# Antibody recognition of a YHS domain-containing protein

The site on this YHS domain-containing protein sets phenylalanine rings and aliphatic side chains beside carboxylates, amides and lysines, across helices and loops. A binder has to cover the nonpolar groups without leaving their polar neighbours stripped of water and unpaired. Here the binder is an antibody Fv. All structures and outcomes that follow are computed, and none is measured.

Target sequence: MISPFKAAATALMIASSAAGFAHAADENNVAAGLTAAGAPLGLHGSDPVALIEIGNRVEGRADYTVVEDGVAYYFATKANMNAFKKNPDRYLPQNGGFCTFGVSVGKKFDGDPQYAAVRDGKLYVFLNEDIFRNFQKDEAGTIAKAEKNWQKIQHTAATDL

Starting Fv: VH: EVQLVESGGGLVQPGGSLRLSCAASGFTISSWDMSWVRQAPGKGLEWVSLINKAGATYYADSVKGRFIISRDNSKNTLYLQMNSLRAEDTAVYYCARVLLLNISAVWGQGTTVTVSS VL: DIQLTQSPSFLSASVGDRVTITCRASQGSSSLSAWYQQKPGKAPKLLIYGADNLYSGVPSRFSGSGSGTEFKLTISSLQPEDFATYYCQQDYSGGTTTFGQGTRLEIK

The prefixes H: and L: mark the binder's heavy and light chains, and target residues have no prefix. Numbering is sequential along each chain. Each mutant is made from, and compared with, the current lead, initially the starting Fv.

## L:Y49D and L:L54S

Framework residue L:Tyr49 lies against Phe101 and Asn134, while L:Leu54 in CDR-L2 only grazes Asn134. With aspartate and serine in their places, the mutant is predicted to bind more weakly, and both are discarded.

L:Asp49 hydrogen-bonds to Asn134, L:Ser54 to Lys137 and the unchanged L:Asn53 to Lys145, but position 49 no longer covers Phe101. Exposed hydrogen bonds compete with water and may not repay the lost aromatic contact, although the substitutions are not tested separately.

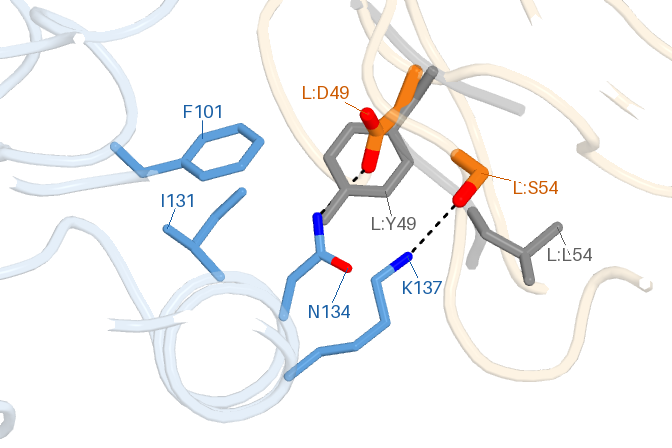
L:Y49D and L:L54S near Phe101, Ile131, Asn134 and Lys137, with old side chains gray, new ones orange and target residues blue. Dashes in these pictures mark polar contacts in a single prediction; some don't hold up in repeat predictions, and the text doesn't count them.

## H:W32H and L:Y55T

H:Trp32 in CDR-H1 spans Asn128, Glu129 and Asp130, and L:Tyr55 in CDR-L2 meets Asn134. Exchanging them for histidine and threonine has a large negative predicted effect, so the lead is unchanged.

The mutant cannot be placed reliably on the target. Shrinking both aromatic side chains probably removes too much contact surface, but either could be chiefly responsible.

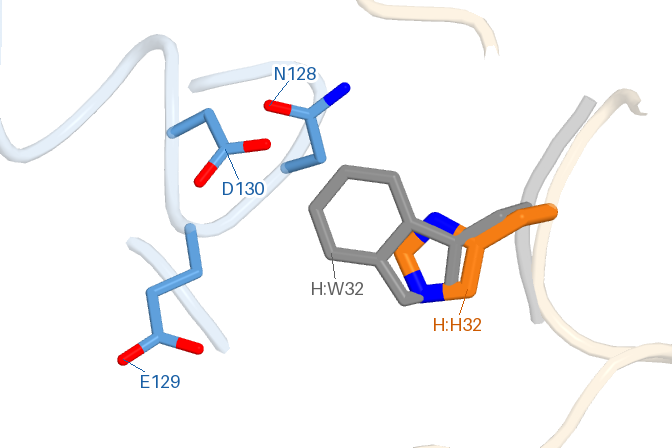
H:W32H beside Asn128, Glu129 and Asp130.

## L:D52I

L:Asp52 in CDR-L2, which just brushes Lys145, becomes isoleucine. Predicted binding is weaker, and the aspartate stays.

Isoleucine makes the same marginal contact, so the contacts do not explain the result. A carboxylate may simply suit the surroundings of a lysine better than an exposed hydrocarbon does.

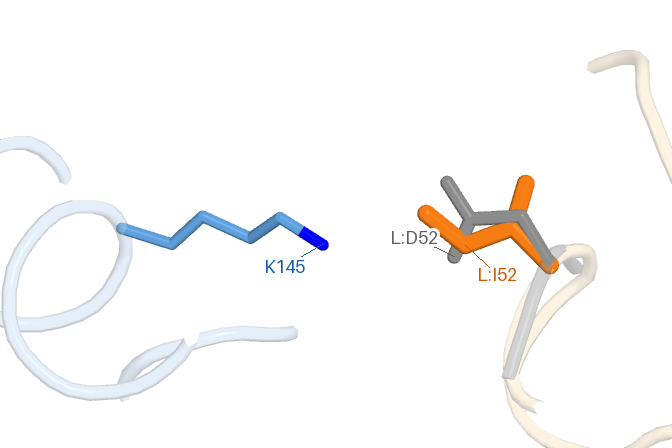
L:D52I and Lys145.

## L:D91A

Alanine replaces L:Asp91, a CDR-L3 residue with no lasting target contact. This mutant is predicted to bind more tightly and becomes the current lead.

Alanine does not engage the target either, but L:Ser31 gains a backbone hydrogen bond to Lys107. The benefit seems indirect: removing the carboxylate may let the neighbouring loops settle differently.

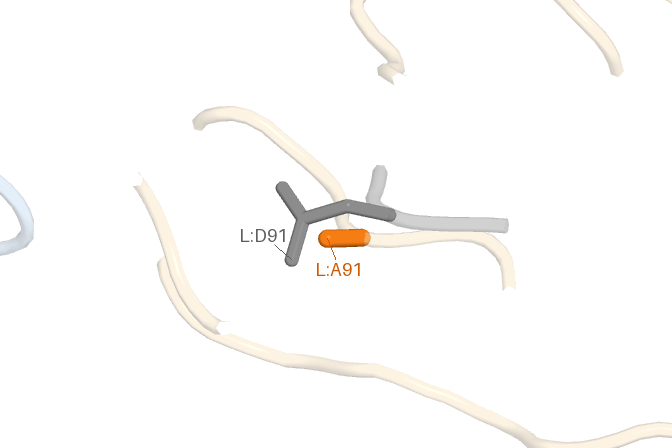
L:D91A, with no target residue close enough to be drawn.

## L:G94S

L:Gly94, also in CDR-L3 and without a steady partner on the target, is changed to serine. Predicted binding is essentially unchanged, and the lead keeps glycine.

The serine finds no partner, and L:Tyr55 loses some contact with Asp130. This position appears to tolerate a small side chain without profiting from it.

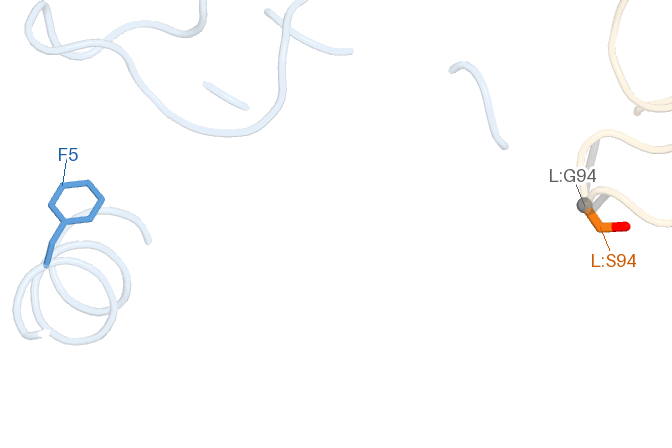
L:G94S and Phe5.

## H:L99D and L:S93Y

H:Leu99 in CDR-H3 rests against Asp130 and Ile131 and makes a backbone hydrogen bond to Asn128. L:Ser93 in CDR-L3 hydrogen-bonds to the backbone of Leu161. With aspartate and tyrosine respectively, the mutant is predicted to bind far more weakly and is set aside.

No dependable model of the complex emerges. The aspartate would bring negative charge close to Asp130, and the tyrosine may be too bulky for the serine's place. Either could account for the loss.

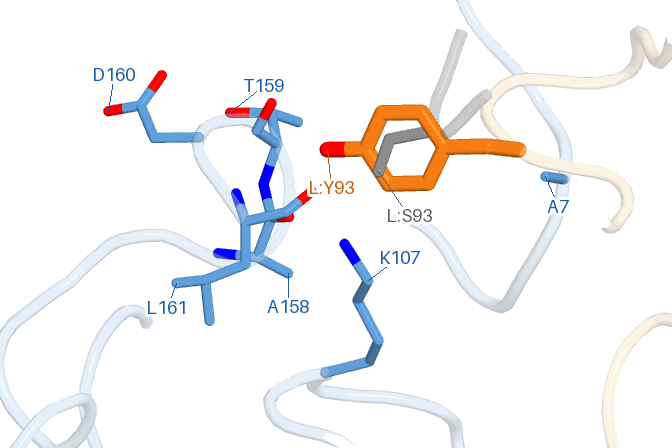
L:S93Y, laid onto the earlier design's pose, near Lys107, Thr159, Asp160 and Leu161.

## L:L32Y and L:Y55L

In the current lead, L:Leu32 in CDR-L1 contacts Val105, Lys107 and Phe109, while L:Tyr55 lies along Asp130 and Asn134 and hydrogen-bonds to Asp130. Making the first tyrosine and the second leucine has a strongly negative predicted effect. Neither substitution is kept.

L:Tyr32 retains only Val105, and L:Leu55 merely skims Lys137. L:Tyr49 gains a hydrogen bond to Asn134, but L:Ser56 loses its backbone bond to that residue and H:Leu100 leaves Phe101. The ring may fit poorly at position 32, and leucine cannot offer a polar group at 55; their shares of the loss are unresolved.

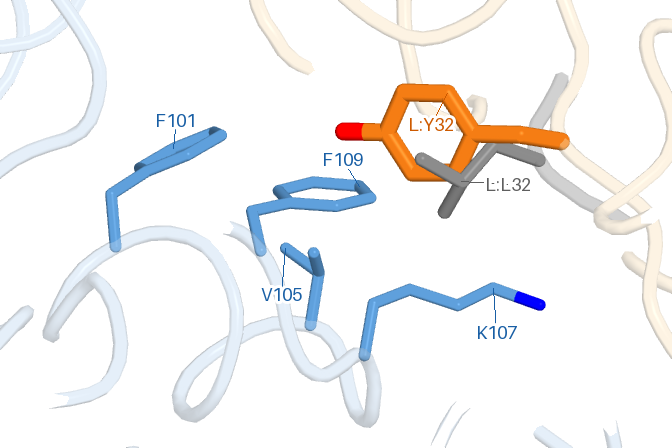
L:L32Y with Phe101, Val105, Lys107 and Phe109.

## H:L101D and L:Y55Q

H:Leu101 in CDR-H3, which touches Phe109, becomes aspartate, and L:Tyr55, the neighbour of Asp130 and Asn134, becomes glutamine. The predicted effect is positive, and both substitutions pass into the new lead.

H:Asp101 still touches Phe109, and L:Gln55 and L:Tyr49 each form a hydrogen bond to Asn134. Position 55 gives up Asp130, H:Leu100 parts from Phe101, and the backbone bonds of L:Ser31 and L:Ser56 disappear.

Glutamine's amide may complement Asn134 with a reach that threonine lacks and a polarity that leucine lacks. The credit cannot be divided, but the result shows that tyrosine is replaceable at position 55.

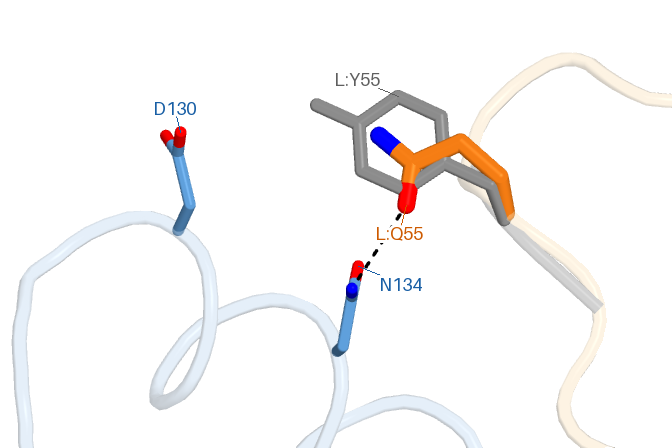
L:Y55Q beside Asp130 and Asn134.

## L:G50T and L:D52T

Threonine replaces both L:Gly50, which has no persistent target contact, and L:Asp52, at the fringe of Lys145. The mutant is predicted to bind about as well as the current lead, which stands.

L:Thr50 reaches Val105, L:Thr52 has no steady contact, and L:Gln55 loses its bond to Asn134. These changes in CDR-L2 may offset one another. Position 52 evidently need not be charged in this combination, so the earlier isoleucine may have suffered from being nonpolar.

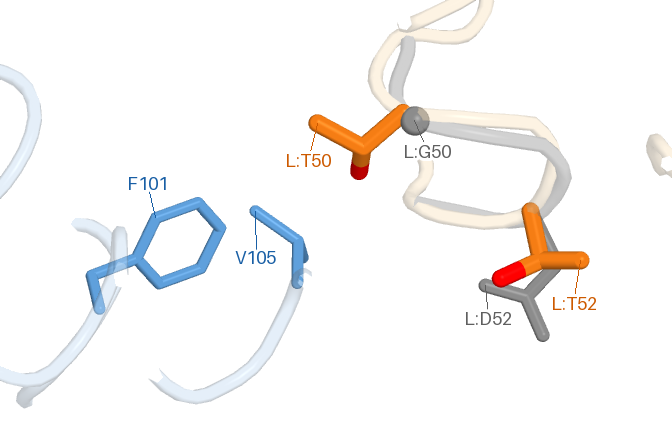
L:G50T and L:D52T near Phe101 and Val105, with the old binder laid onto the new pose.

## H:L100M and L:S30N

H:Leu100 in CDR-H3 sits against Phe109 and Ile131, and L:Ser30 in CDR-L1 against Leu161. Changing them to methionine and asparagine gives tighter predicted binding, and this mutant takes over as the lead.

H:Met100 keeps the leucine's partners and also reaches Phe101, as suits a longer, flexible side chain among aromatic rings. L:Asn30 stays on Leu161 and adds a hydrogen bond to the backbone of Asp160. Each extends a contact without giving one up, and either or both may supply the gain.

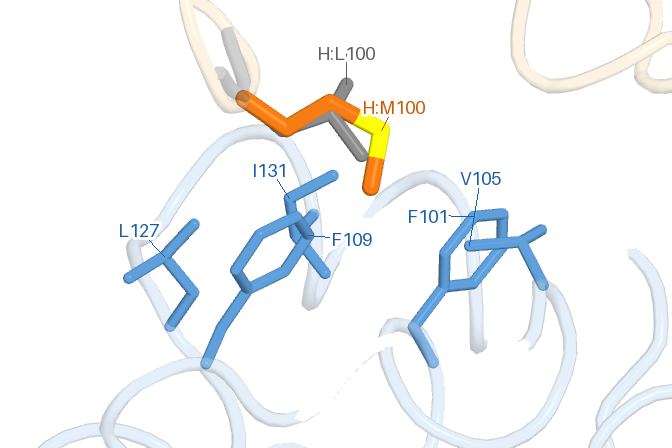
H:L100M among Phe101, Val105, Phe109, Leu127 and Ile131.

## H:R97G

H:Arg97 in CDR-H3 forms a salt bridge with Asp130. Replacing it with glycine weakens predicted binding sharply, and the arginine is retained.

The model no longer finds a trustworthy binding arrangement. Because this substitution stands alone, the loss belongs to position 97. The missing charge pair is the likely cause, though glycine may also loosen the loop.

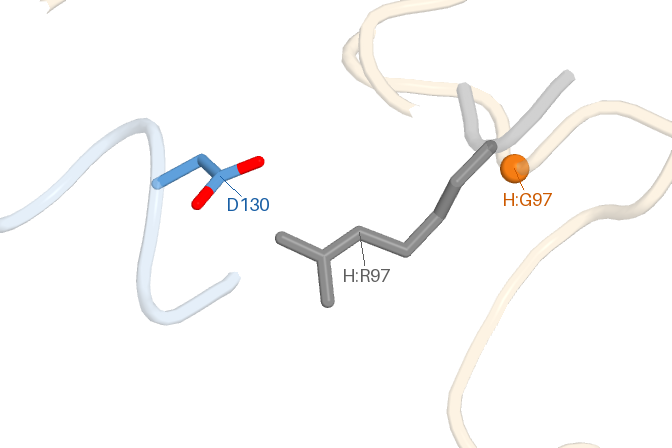
H:R97G and Asp130.

## H:R97W and H:L99I

Tryptophan replaces H:Arg97, the partner of Asp130, and isoleucine replaces H:Leu99, which adjoins Asn128, Asp130 and Ile131. The pair is predicted to bind much more weakly and is not carried forward.

How this mutant would sit on the target is uncertain. Tryptophan offers bulk but no positive charge, which could suffice to explain the result. The effect of the isoleucine cannot be read separately.

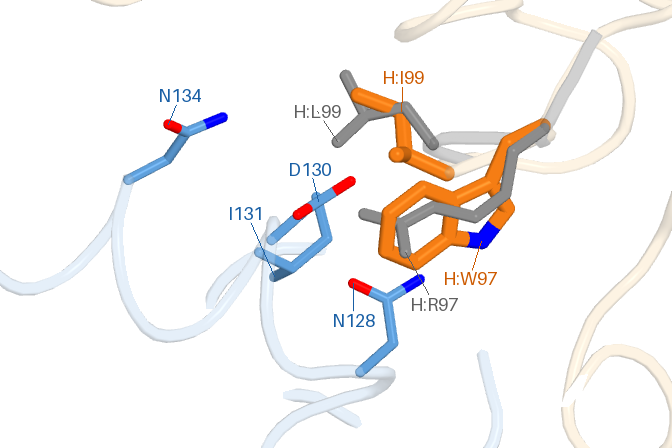
H:R97W and H:L99I, laid onto the earlier design's pose, with Asn128, Asp130, Ile131 and Asn134.

## L:T96S

L:Thr96 in CDR-L3 has no regular contact with the target and is trimmed to serine. The predicted effect is neutral, so threonine remains.

Serine likewise stays clear of the target, suggesting that the lost methyl group matters little to recognition.

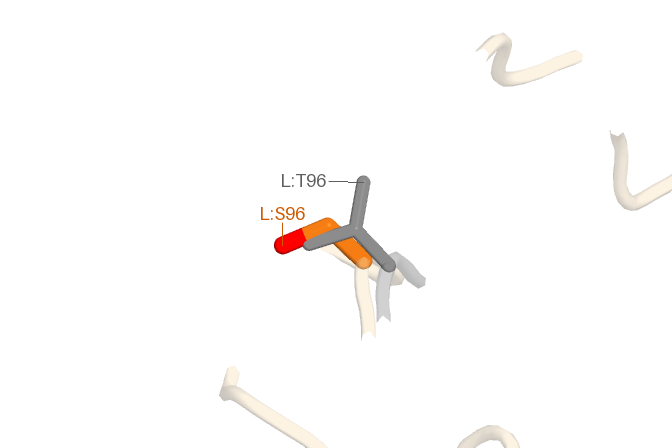
L:T96S, with no target residue near enough to show.

## H:R97H and L:S31E

H:Arg97, paired with Asp130, becomes histidine, while L:Ser31 in CDR-L1, in glancing contact with Lys107, becomes glutamate. Predicted binding falls steeply, and the lead is unchanged.

No reliable complex is modelled, so any pairing of the glutamate with Lys107 cannot be assessed. Histidine is shorter than arginine and mostly uncharged at neutral pH. Like glycine and tryptophan, it probably cannot sustain the salt bridge.

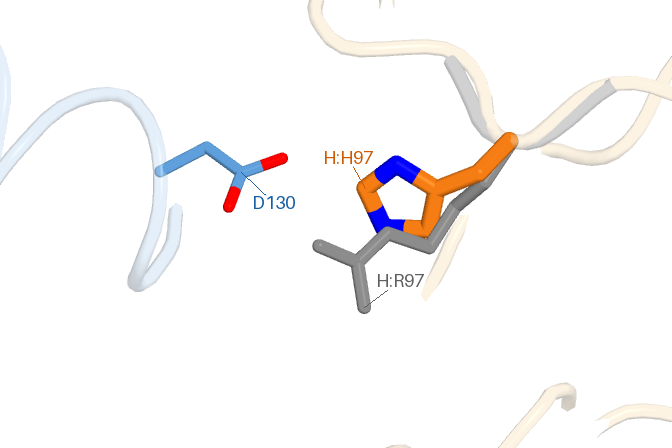
H:R97H, laid onto the earlier design's pose, beside Asp130.

## The resulting Fv

The best design carries H:L100M, H:L101D, L:S30N, L:Y55Q and L:D91A. It is predicted to bind far more tightly than the starting Fv, and its interface is modelled with confidence.

Final Fv: VH: EVQLVESGGGLVQPGGSLRLSCAASGFTISSWDMSWVRQAPGKGLEWVSLINKAGATYYADSVKGRFIISRDNSKNTLYLQMNSLRAEDTAVYYCARVLMDNISAVWGQGTTVTVSS VL: DIQLTQSPSFLSASVGDRVTITCRASQGSNSLSAWYQQKPGKAPKLLIYGADNLQSGVPSRFSGSGSGTEFKLTISSLQPEDFATYYCQQAYSGGTTTFGQGTRLEIK

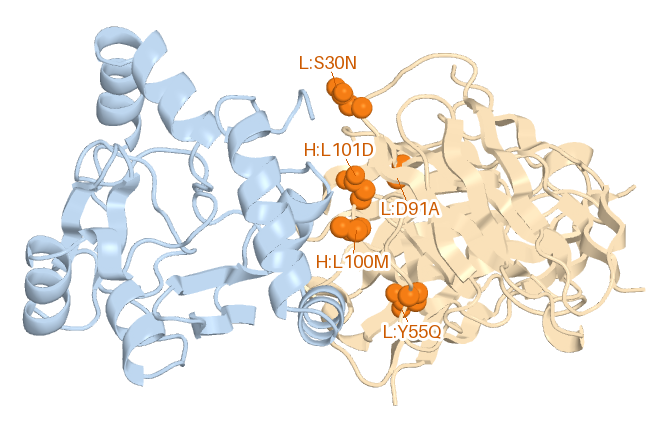
The final complex, with the target pale blue, the binder pale orange and side chains that differ from the start as orange spheres.

## What this target asks of a binder

The predictions most clearly favor arginine at H:97, opposite Asp130. They also favor nonpolar cover for Phe101, Val105, Phe109 and Ile131, shared among H:Leu99, a flexible H:Met100, an aliphatic L:Leu32 and an aromatic L:Tyr49. H:Trp32 adds a broad ring over Asn128 to Asp130. The evidence for these supporting positions comes from paired substitutions and is less direct.

Neutral polar side chains suit the border: L:Asn30 and L:Ser93 bond to the backbone of Asp160 and Leu161, and L:Tyr49 to Asn134. Glutamine at L:55 and aspartate at H:101 are favored as a pair, although the glutamine's bond to Asn134 is not among the final design's main contacts. Away from direct contact, alanine is preferred to aspartate at L:91.

The predictions disfavor removing the positive charge at H:97 and putting isoleucine at L:52. More tentatively, they argue against a carboxylate at H:99, bulky rings at L:32 or L:93, shrinking H:Trp32, and trading the aromatic cover of Phe101 for exposed hydrogen bonds.